Engineer: A phenylalanine on a helix of Blautia acylphosphatase, our target, meets both chains of this antibody Fv.

The target sequence is: MLWKKLRERSWRGFQEINADGYGENDMGTKIRRGFSFWGRVQGVGFRYKMYYLAQKYNATGWVQNECNGSVTAQVQGEEVSIDMILQALFHDRYISIEQMDVKELPLVEDERKFSMRN

The starting Fv is: VH: QVQLVQSGAEVKKPGASVKVSCKASGYSLRYSAINWVRQATGQGLEWMGGMVPVLGITGYAQKFQGRVTMTTNTAISTAYMELSSLRSEDTAVYYCVRYPLVYSSGGDGDYHVPWGQGTLVTVSS VL: QSVLTQPPSASGTPGQRVTISCSGSSSDIGSKYVSWYQQLPGTAPKLLIYSDNNRASGVPDRFSGSKSGTSASLAIGGLQSEDEADYYCAATVNKIIQEQVFGGGTRLTVL

Co-folded model of the target and the binder:
Amino acid sequence: MLWKKLRERSWRGFQEINADGYGENDMGTKIRRGFSFWGRVQGVGFRYKMYYLAQKYNATGWVQNECNGSVTAQVQGEEVSIDMILQALFHDRYISIEQMDVKELPLVEDERKFSMRN
Amino acid sequence: QVQLVQSGAEVKKPGASVKVSCKASGYSLRYSAINWVRQATGQGLEWMGGMVPVLGITGYAQKFQGRVTMTTNTAISTAYMELSSLRSEDTAVYYCVRYPLVYSSGGDGDYHVPWGQGTLVTVSS
Amino acid sequence: QSVLTQPPSASGTPGQRVTISCSGSSSDIGSKYVSWYQQLPGTAPKLLIYSDNNRASGVPDRFSGSKSGTSASLAIGGLQSEDEADYYCAATVNKIIQEQVFGGGTRLTVL
Repeated sequence: MLWKKLRERSWRGFQEINADGYGENDMGTKIRRGFSFWGRVQGVGFRYKMYYLAQKYNATGWVQNECNGSVTAQVQGEEVSIDMILQALFHDRYISIEQMDVKELPLVEDERKFSMRN
Repeated sequence: QVQLVQSGAEVKKPGASVKVSCKASGYSLRYSAINWVRQATGQGLEWMGGMVPVLGITGYAQKFQGRVTMTTNTAISTAYMELSSLRSEDTAVYYCVRYPLVYSSGGDGDYHVPWGQGTLVTVSS
Repeated sequence: QSVLTQPPSASGTPGQRVTISCSGSSSDIGSKYVSWYQQLPGTAPKLLIYSDNNRASGVPDRFSGSKSGTSASLAIGGLQSEDEADYYCAATVNKIIQEQVFGGGTRLTVL
């Protein structure tokens, strides 16, 4: 059971994101997205990885463990940056995201950092 | 209107390969989960695999692992499914299906799941 | 059987209410989102119900879905002749790529 589940979640047909399909306005414009992640997402370094990726891709916002076992986050930055953060999380060896909900959010003015909460 | 239009019917011999295309209009494939589902004549639906281009994720049903390849060209909004080493039991109608990845707040956005019209692949000696 | 079980056939007369069942285990149904598809003769499937009980866009409100324990149900009220079709339940095994396991299908005949 666990071995089959992990094997099925290894994403055997991996393809890397590229910039194709991102419009010129998308490349300079900041957006904000809210996320809820479920699966093997707590106790596996999720928040630390997202913090690191946010620094790497110049995104701001926060990430937080929830009591129900999920991880929630808000991420603000260029769309391609947010997409690259997601791609890296989905390809992590220890993180297994089984469900993700995504919402568009209003921008937060003067947000300058990405914080780990909880 | 969102539509998926697939390539035409194919007749193949055992051992050959087939590549079915699925062109989308009215939305971006990048923010979609694109699935391939087949149906043999008079039989039920069988999930073959799916991909999410923006996440760089592809997954295949274990039955097809090793002989199916699913790809996209997002610039022309087209998904492809290639099945190799064809056998007579691969005779079926092959469908592409699109699911949205990103939703609007409030949960009543465009949850629109179009299916392609289907592509009949016949494998006969 | 480790997958979803549907009766192979169902029938009703116009105006009646018909229910189509979809049975599995708690791990196949109870913990998973269930969808329902309609397939008219000679056509591609069409999504009717998603996430157990939500109607897809354009689906009349006489179609409804429910789930209890290890069983899911599609109810069709006010049965009409155009409802004669094959109906499939599906459980979502992976919500990211939308990996689904389909039931065997139920052929609904309108008498």

How do they fit together?

Analyst: All structures and changes in binding here are computed, not measured. Binder residues carry HC or LC, for heavy or light chain, and are numbered sequentially along each. That phenylalanine, target Phe90, lies against HC Leu55, HC Ile57 and LC Ile96. HC Tyr31 hydrogen-bonds to an acidic pair, target Glu79 and Asp83.

Engineer: What is your verdict on HC Gly56Ile+Thr58Val: a help, a hindrance, or neither?

Analyst: A predicted help, so this becomes the parent sequence. HC Gly56 only grazes the target, whereas isoleucine rests against target Phe14, Gln15, Ile17 and Gln87, and its backbone hydrogen-bonds to target His91. HC position 58 stays marginal. Added nonpolar contact is a plausible cause, though neither replacement is tested alone.

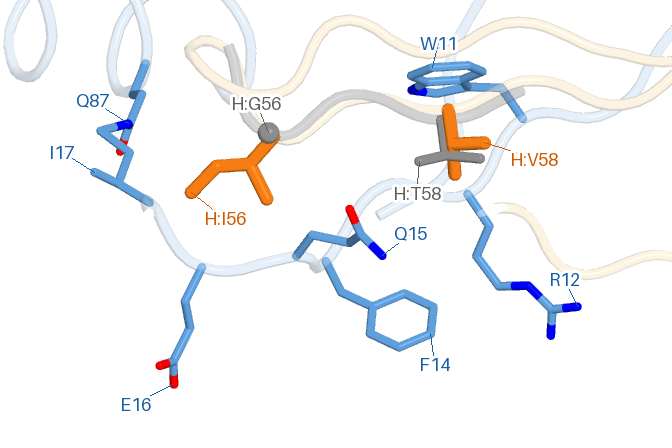
HC Gly56Ile+Thr58Val near target Phe14, Gln15, Ile17 and Gln87, with old side chains gray, new ones orange and target residues blue. The close-ups each come from a single predicted structure, whose polar contacts are dashed; a bond that most other predictions lack is treated as absent in the text.

Engineer: Is predicted binding better after HC Tyr31Phe, or not?

Analyst: Not better; about unchanged, so tyrosine stays. Without the hydroxyl, the hydrogen bonds to target Glu79 and Asp83 disappear, and the ring just brushes target Arg33 and Asp83. Those bonds may be dispensable, or a new contact between HC Val58 and target Ser10 may compensate.

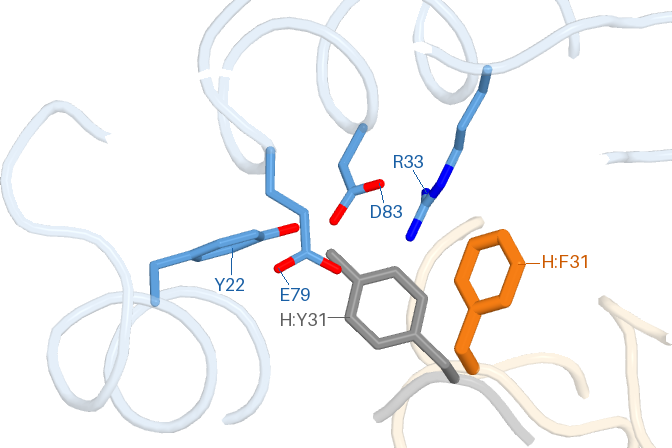
HC Tyr31Phe beside target Arg33, Glu79 and Asp83.

Engineer: Would HC Arg30Asn+Gly50Ile+Val58Ala be a step backward?

Analyst: Yes, predicted binding worsens greatly. HC position 30 trades a hydrogen bond to the target's Gly21 backbone for one to Asp83. HC Ile50 skims target Phe14 and HC Ala58 gains a backbone bond to target Gln15, but HC Ile56 loses its bond to target His91. The blame cannot be apportioned.

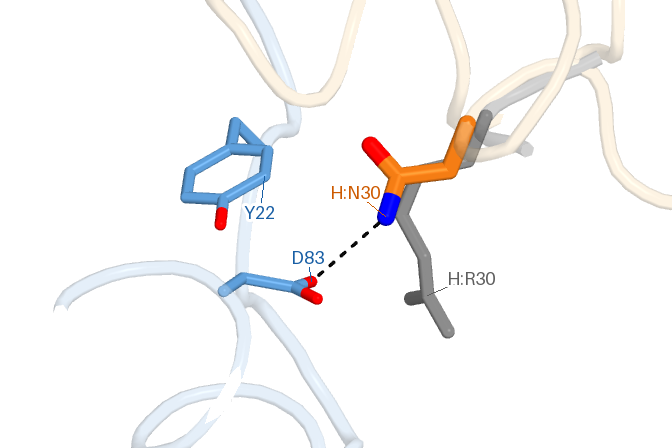
HC Arg30Asn near target Tyr22 and Asp83, with the old binder overlaid on the new pose.

Engineer: Does HC Arg30Lys help, hinder, or neither?

Analyst: Neither, really, in the prediction, and the parent sequence stands. Lysine keeps the contact with target Tyr22 and exchanges the bond to target Gly21 for a salt bridge with target Asp83, perhaps an even trade.

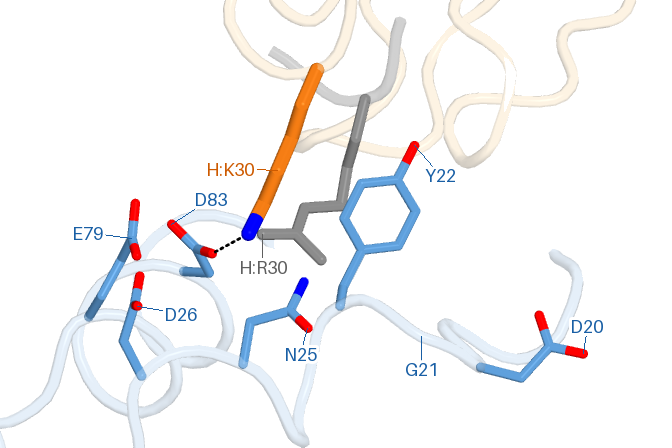
HC Arg30Lys among target Gly21, Tyr22, Glu79 and Asp83.

Engineer: Does HC Gly50Glu improve modelled binding, or not?

Analyst: It doesn't. It's worse. Neither residue holds a steady contact with the target, so contacts don't explain it. The binder adopts a different pose, which may mean this position has little room for a side chain.

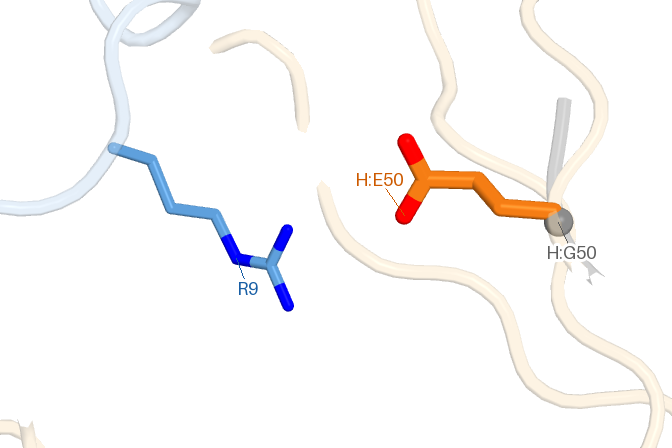
HC Gly50Glu and target Arg9, with the old binder overlaid on the new pose.

Engineer: Would HC Tyr31Asn+Val102Trp set the binder back?

Analyst: Yes, computed binding weakens. HC Val102 touches only the target's own Val102, while tryptophan also reaches target Arg33 and Met100. HC Asn31, however, gives up tyrosine's bonds and packing at the acidic pair, a loss that may outweigh the added surface.

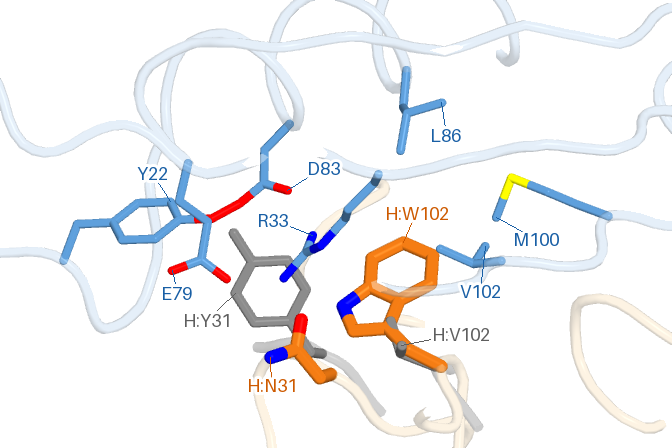
HC Tyr31Asn+Val102Trp with target Arg33, Glu79, Asp83, Met100 and Val102.

Engineer: Your verdict on HC Arg30Asn+Gly50Leu: help, hindrance, or neither?

Analyst: A large predicted hindrance. HC Asn30 makes only glancing contacts and HC Leu50 nothing steady. LC Tyr33 and LC Asn94 gain hydrogen bonds, but HC Ile56 loses its bond to target His91 and LC Ile96 leaves target Glu98. Bulk at HC position 50 is again a suspect, though the asparagine could contribute.

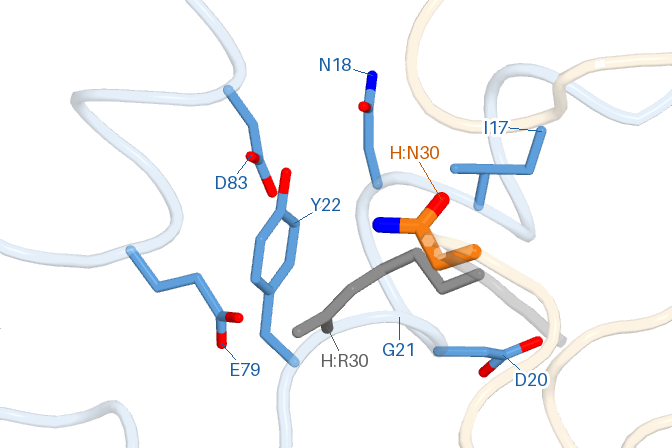
HC Arg30Asn near target Ile17, Tyr22 and Asp83.

Engineer: Is binding expected to be better with LC Glu99Asn, or not?

Analyst: No, worse. The glutamate has no stable target partner, and asparagine scarcely reaches target Leu2. As the pose shifts, target Glu98 gains a backbone bond with LC Lys95 but loses its packing against LC Ile96, so the cost may be indirect.

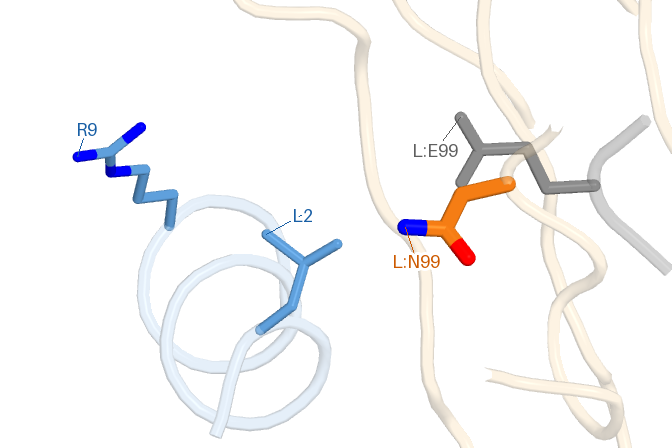
LC Glu99Asn with target Leu2 and Arg9.

Engineer: Would HC Val102Trp+Tyr103Lys + LC Gln100Leu be a step backward?

Analyst: No, a predicted step forward, and this variant becomes the parent sequence. HC Trp102 again spreads across target Arg33, Met100 and Val102, now with HC Tyr31 intact. HC Lys103 is peripheral, like the tyrosine it replaces, and LC position 100 has no lasting contact either way. The broad indole ring is a likely contributor, but it isn't isolated.

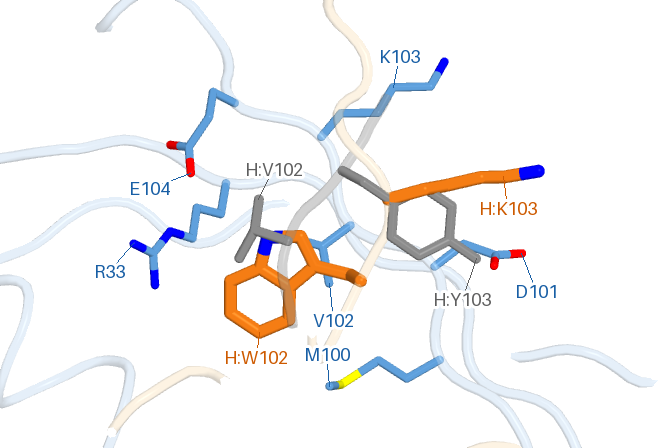
HC Val102Trp+Tyr103Lys against target Arg33, Met100, Asp101 and Val102.

Engineer: Is HC Tyr31Lys+Leu101Gly + LC Glu99Tyr a help, a hindrance, or neither?

Analyst: A severe hindrance, as modelled. HC Lys31 forms a salt bridge with target Glu79 but sits near the positive target Arg33. HC Gly101 loses leucine's contact with target Met100, and LC Tyr99 finds no steady partner. Repulsion and lost packing may outweigh new backbone bonds from HC Lys103 to the target strand.

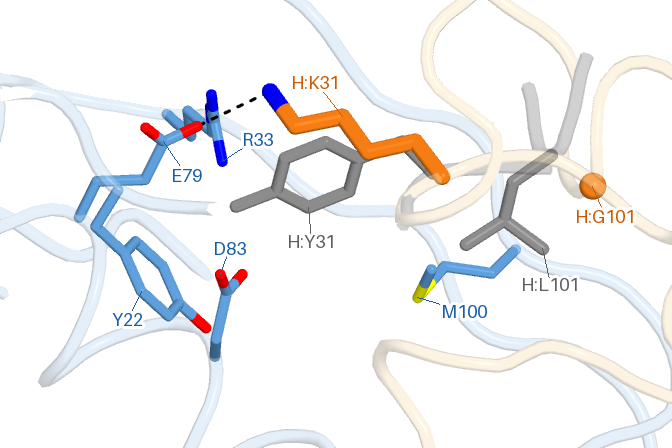
HC Tyr31Lys+Leu101Gly near target Arg33, Glu79 and Met100.

Engineer: Is predicted binding better after HC Arg30Leu+Tyr31Leu + LC Ile96Ala, or not?

Analyst: It's far worse. The variant cannot be placed reliably, so its contacts are unknown. It removes the polar groups that bond to target Gly21, Glu79 and Asp83, and shortens a side chain lying on target Phe90 and the neighboring strand. Any of these could matter.

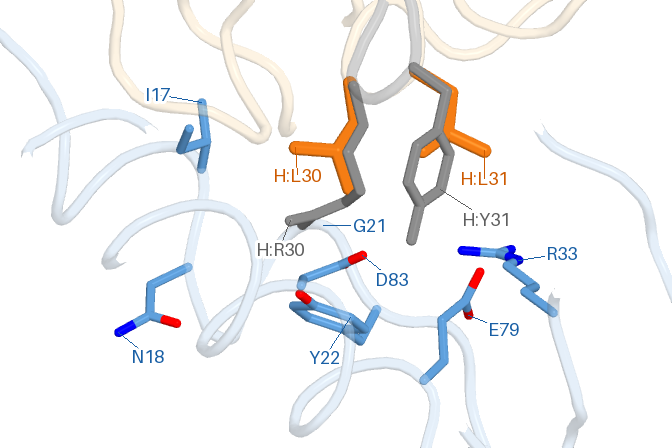
HC Arg30Leu+Tyr31Leu overlaid on the earlier pose, near target Tyr22, Glu79 and Asp83.

Engineer: Would HC Tyr31Gly+Ile57Leu+Leu101Thr lose ground?

Analyst: Yes, predicted binding worsens. HC Leu57 settles on target Phe90, which isoleucine only grazes in the current parent sequence. But HC Gly31 lets go of the acidic pair and HC Thr101 of target Met100, which together probably cost more.

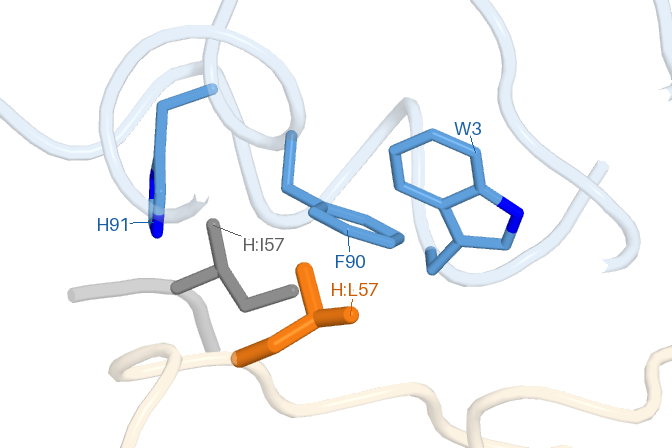
HC Ile57Leu beside target Trp3, Phe90 and His91.

Engineer: And your verdict on HC Tyr31Asn alone?

Analyst: A hindrance, by prediction. Asparagine loses tyrosine's hold on the acidic pair, while HC Arg30 switches from target Gly21 to Asp83. Since phenylalanine is tolerated in an earlier parent sequence, I infer that aromatic bulk matters more here than hydrogen bonding.

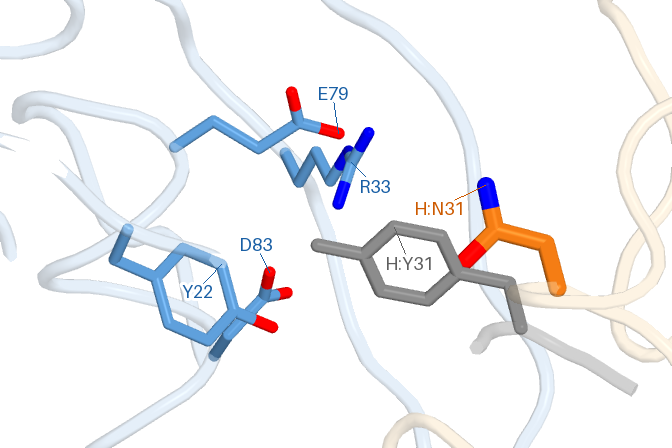
HC Tyr31Asn near target Arg33, Glu79 and Asp83.

Engineer: Does computed binding improve with HC Trp102Asp, or not?

Analyst: No, it's much worse. Aspartate keeps contact with target Val102 but loses target Arg33 and Met100, and brings negative charge near target Glu104. HC Tyr31 also loosens from the acidic pair. This patch appears to prefer a nonpolar surface to a small acid.

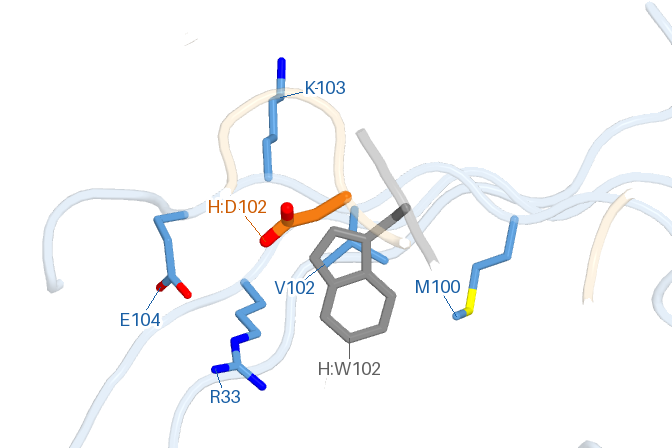
HC Trp102Asp with target Arg33, Met100, Val102 and Glu104.

Engineer: Would HC Arg30Lys be a step backward on this parent sequence?

Analyst: No, a predicted step forward, and it is kept. Lysine again gives up target Gly21 and stays on target Tyr22, but now forms salt bridges with both target Glu79 and Asp83. Reaching Glu79 may explain why a previously neutral replacement helps in this background.

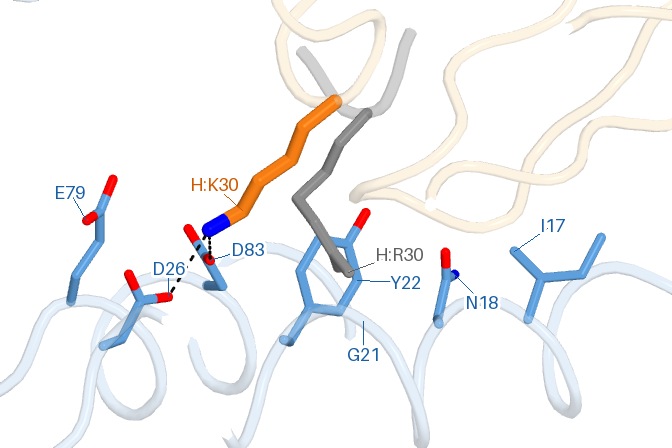
HC Arg30Lys beside target Tyr22, Glu79 and Asp83.

Engineer: How do you judge LC Tyr33Gln: help, hindrance, or neither?

Analyst: Neither, as modelled, so it isn't kept. Tyrosine's faint contact with target Gln99 disappears, and LC Lys95 hydrogen-bonds to that residue. Little seems to depend on this ring.

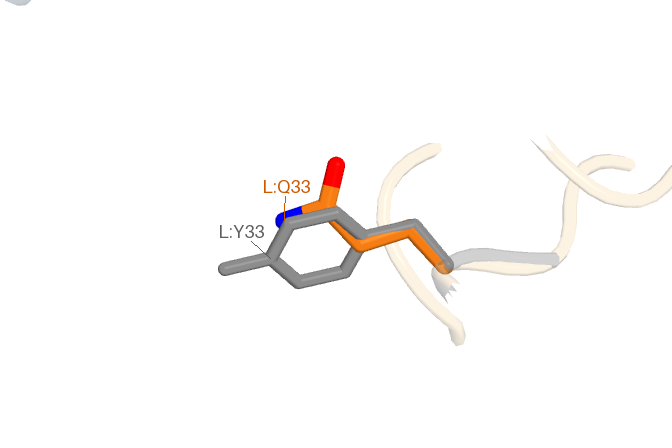
LC Tyr33Gln, with the old binder overlaid on the new pose and no target residue close enough to draw.

Engineer: Which design is best overall?

Analyst: The one with HC Arg30Lys+Gly56Ile+Thr58Val+Val102Trp+Tyr103Lys + LC Gln100Leu. It is predicted to bind far better than the start, with a confidently modelled interface.

Its sequence is: VH: QVQLVQSGAEVKKPGASVKVSCKASGYSLKYSAINWVRQATGQGLEWMGGMVPVLIIVGYAQKFQGRVTMTTNTAISTAYMELSSLRSEDTAVYYCVRYPLWKSSGGDGDYHVPWGQGTLVTVSS VL: QSVLTQPPSASGTPGQRVTISCSGSSSDIGSKYVSWYQQLPGTAPKLLIYSDNNRASGVPDRFSGSKSGTSASLAIGGLQSEDEADYYCAATVNKIIQELVFGGGTRLTVL

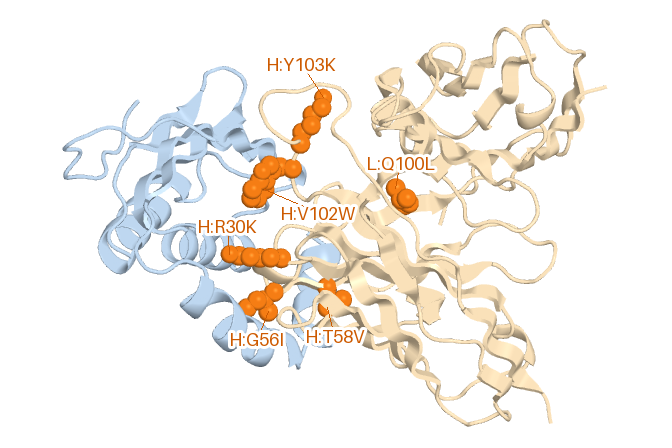
The final complex, with the target pale blue, the binder pale orange and side chains that differ from the start as orange spheres.

Engineer: What does this target want from a binder?

Analyst: At target Glu79 and Asp83, the predictions favor an aromatic ring at HC position 31 and lysine at HC position 30, where it can reach both acids. Along the target helix from Leu86 to His91, they favor aliphatic side chains: HC Leu55, Ile56 and Ile57, with LC Ile96 spanning target Phe90 and the adjacent strand. On target Arg33, Met100 and Val102, they favor broad nonpolar cover from HC Leu101 and Trp102, although the gains with HC Ile56 and Trp102 both come alongside other replacements.

They argue against aspartate at HC position 102, losing the ring at HC position 31 and, less certainly, shrinking HC Leu101. HC Gly50 and LC Glu99 also seem best left alone: neither steadily touches the target, yet every variant that replaces one is predicted to bind worse.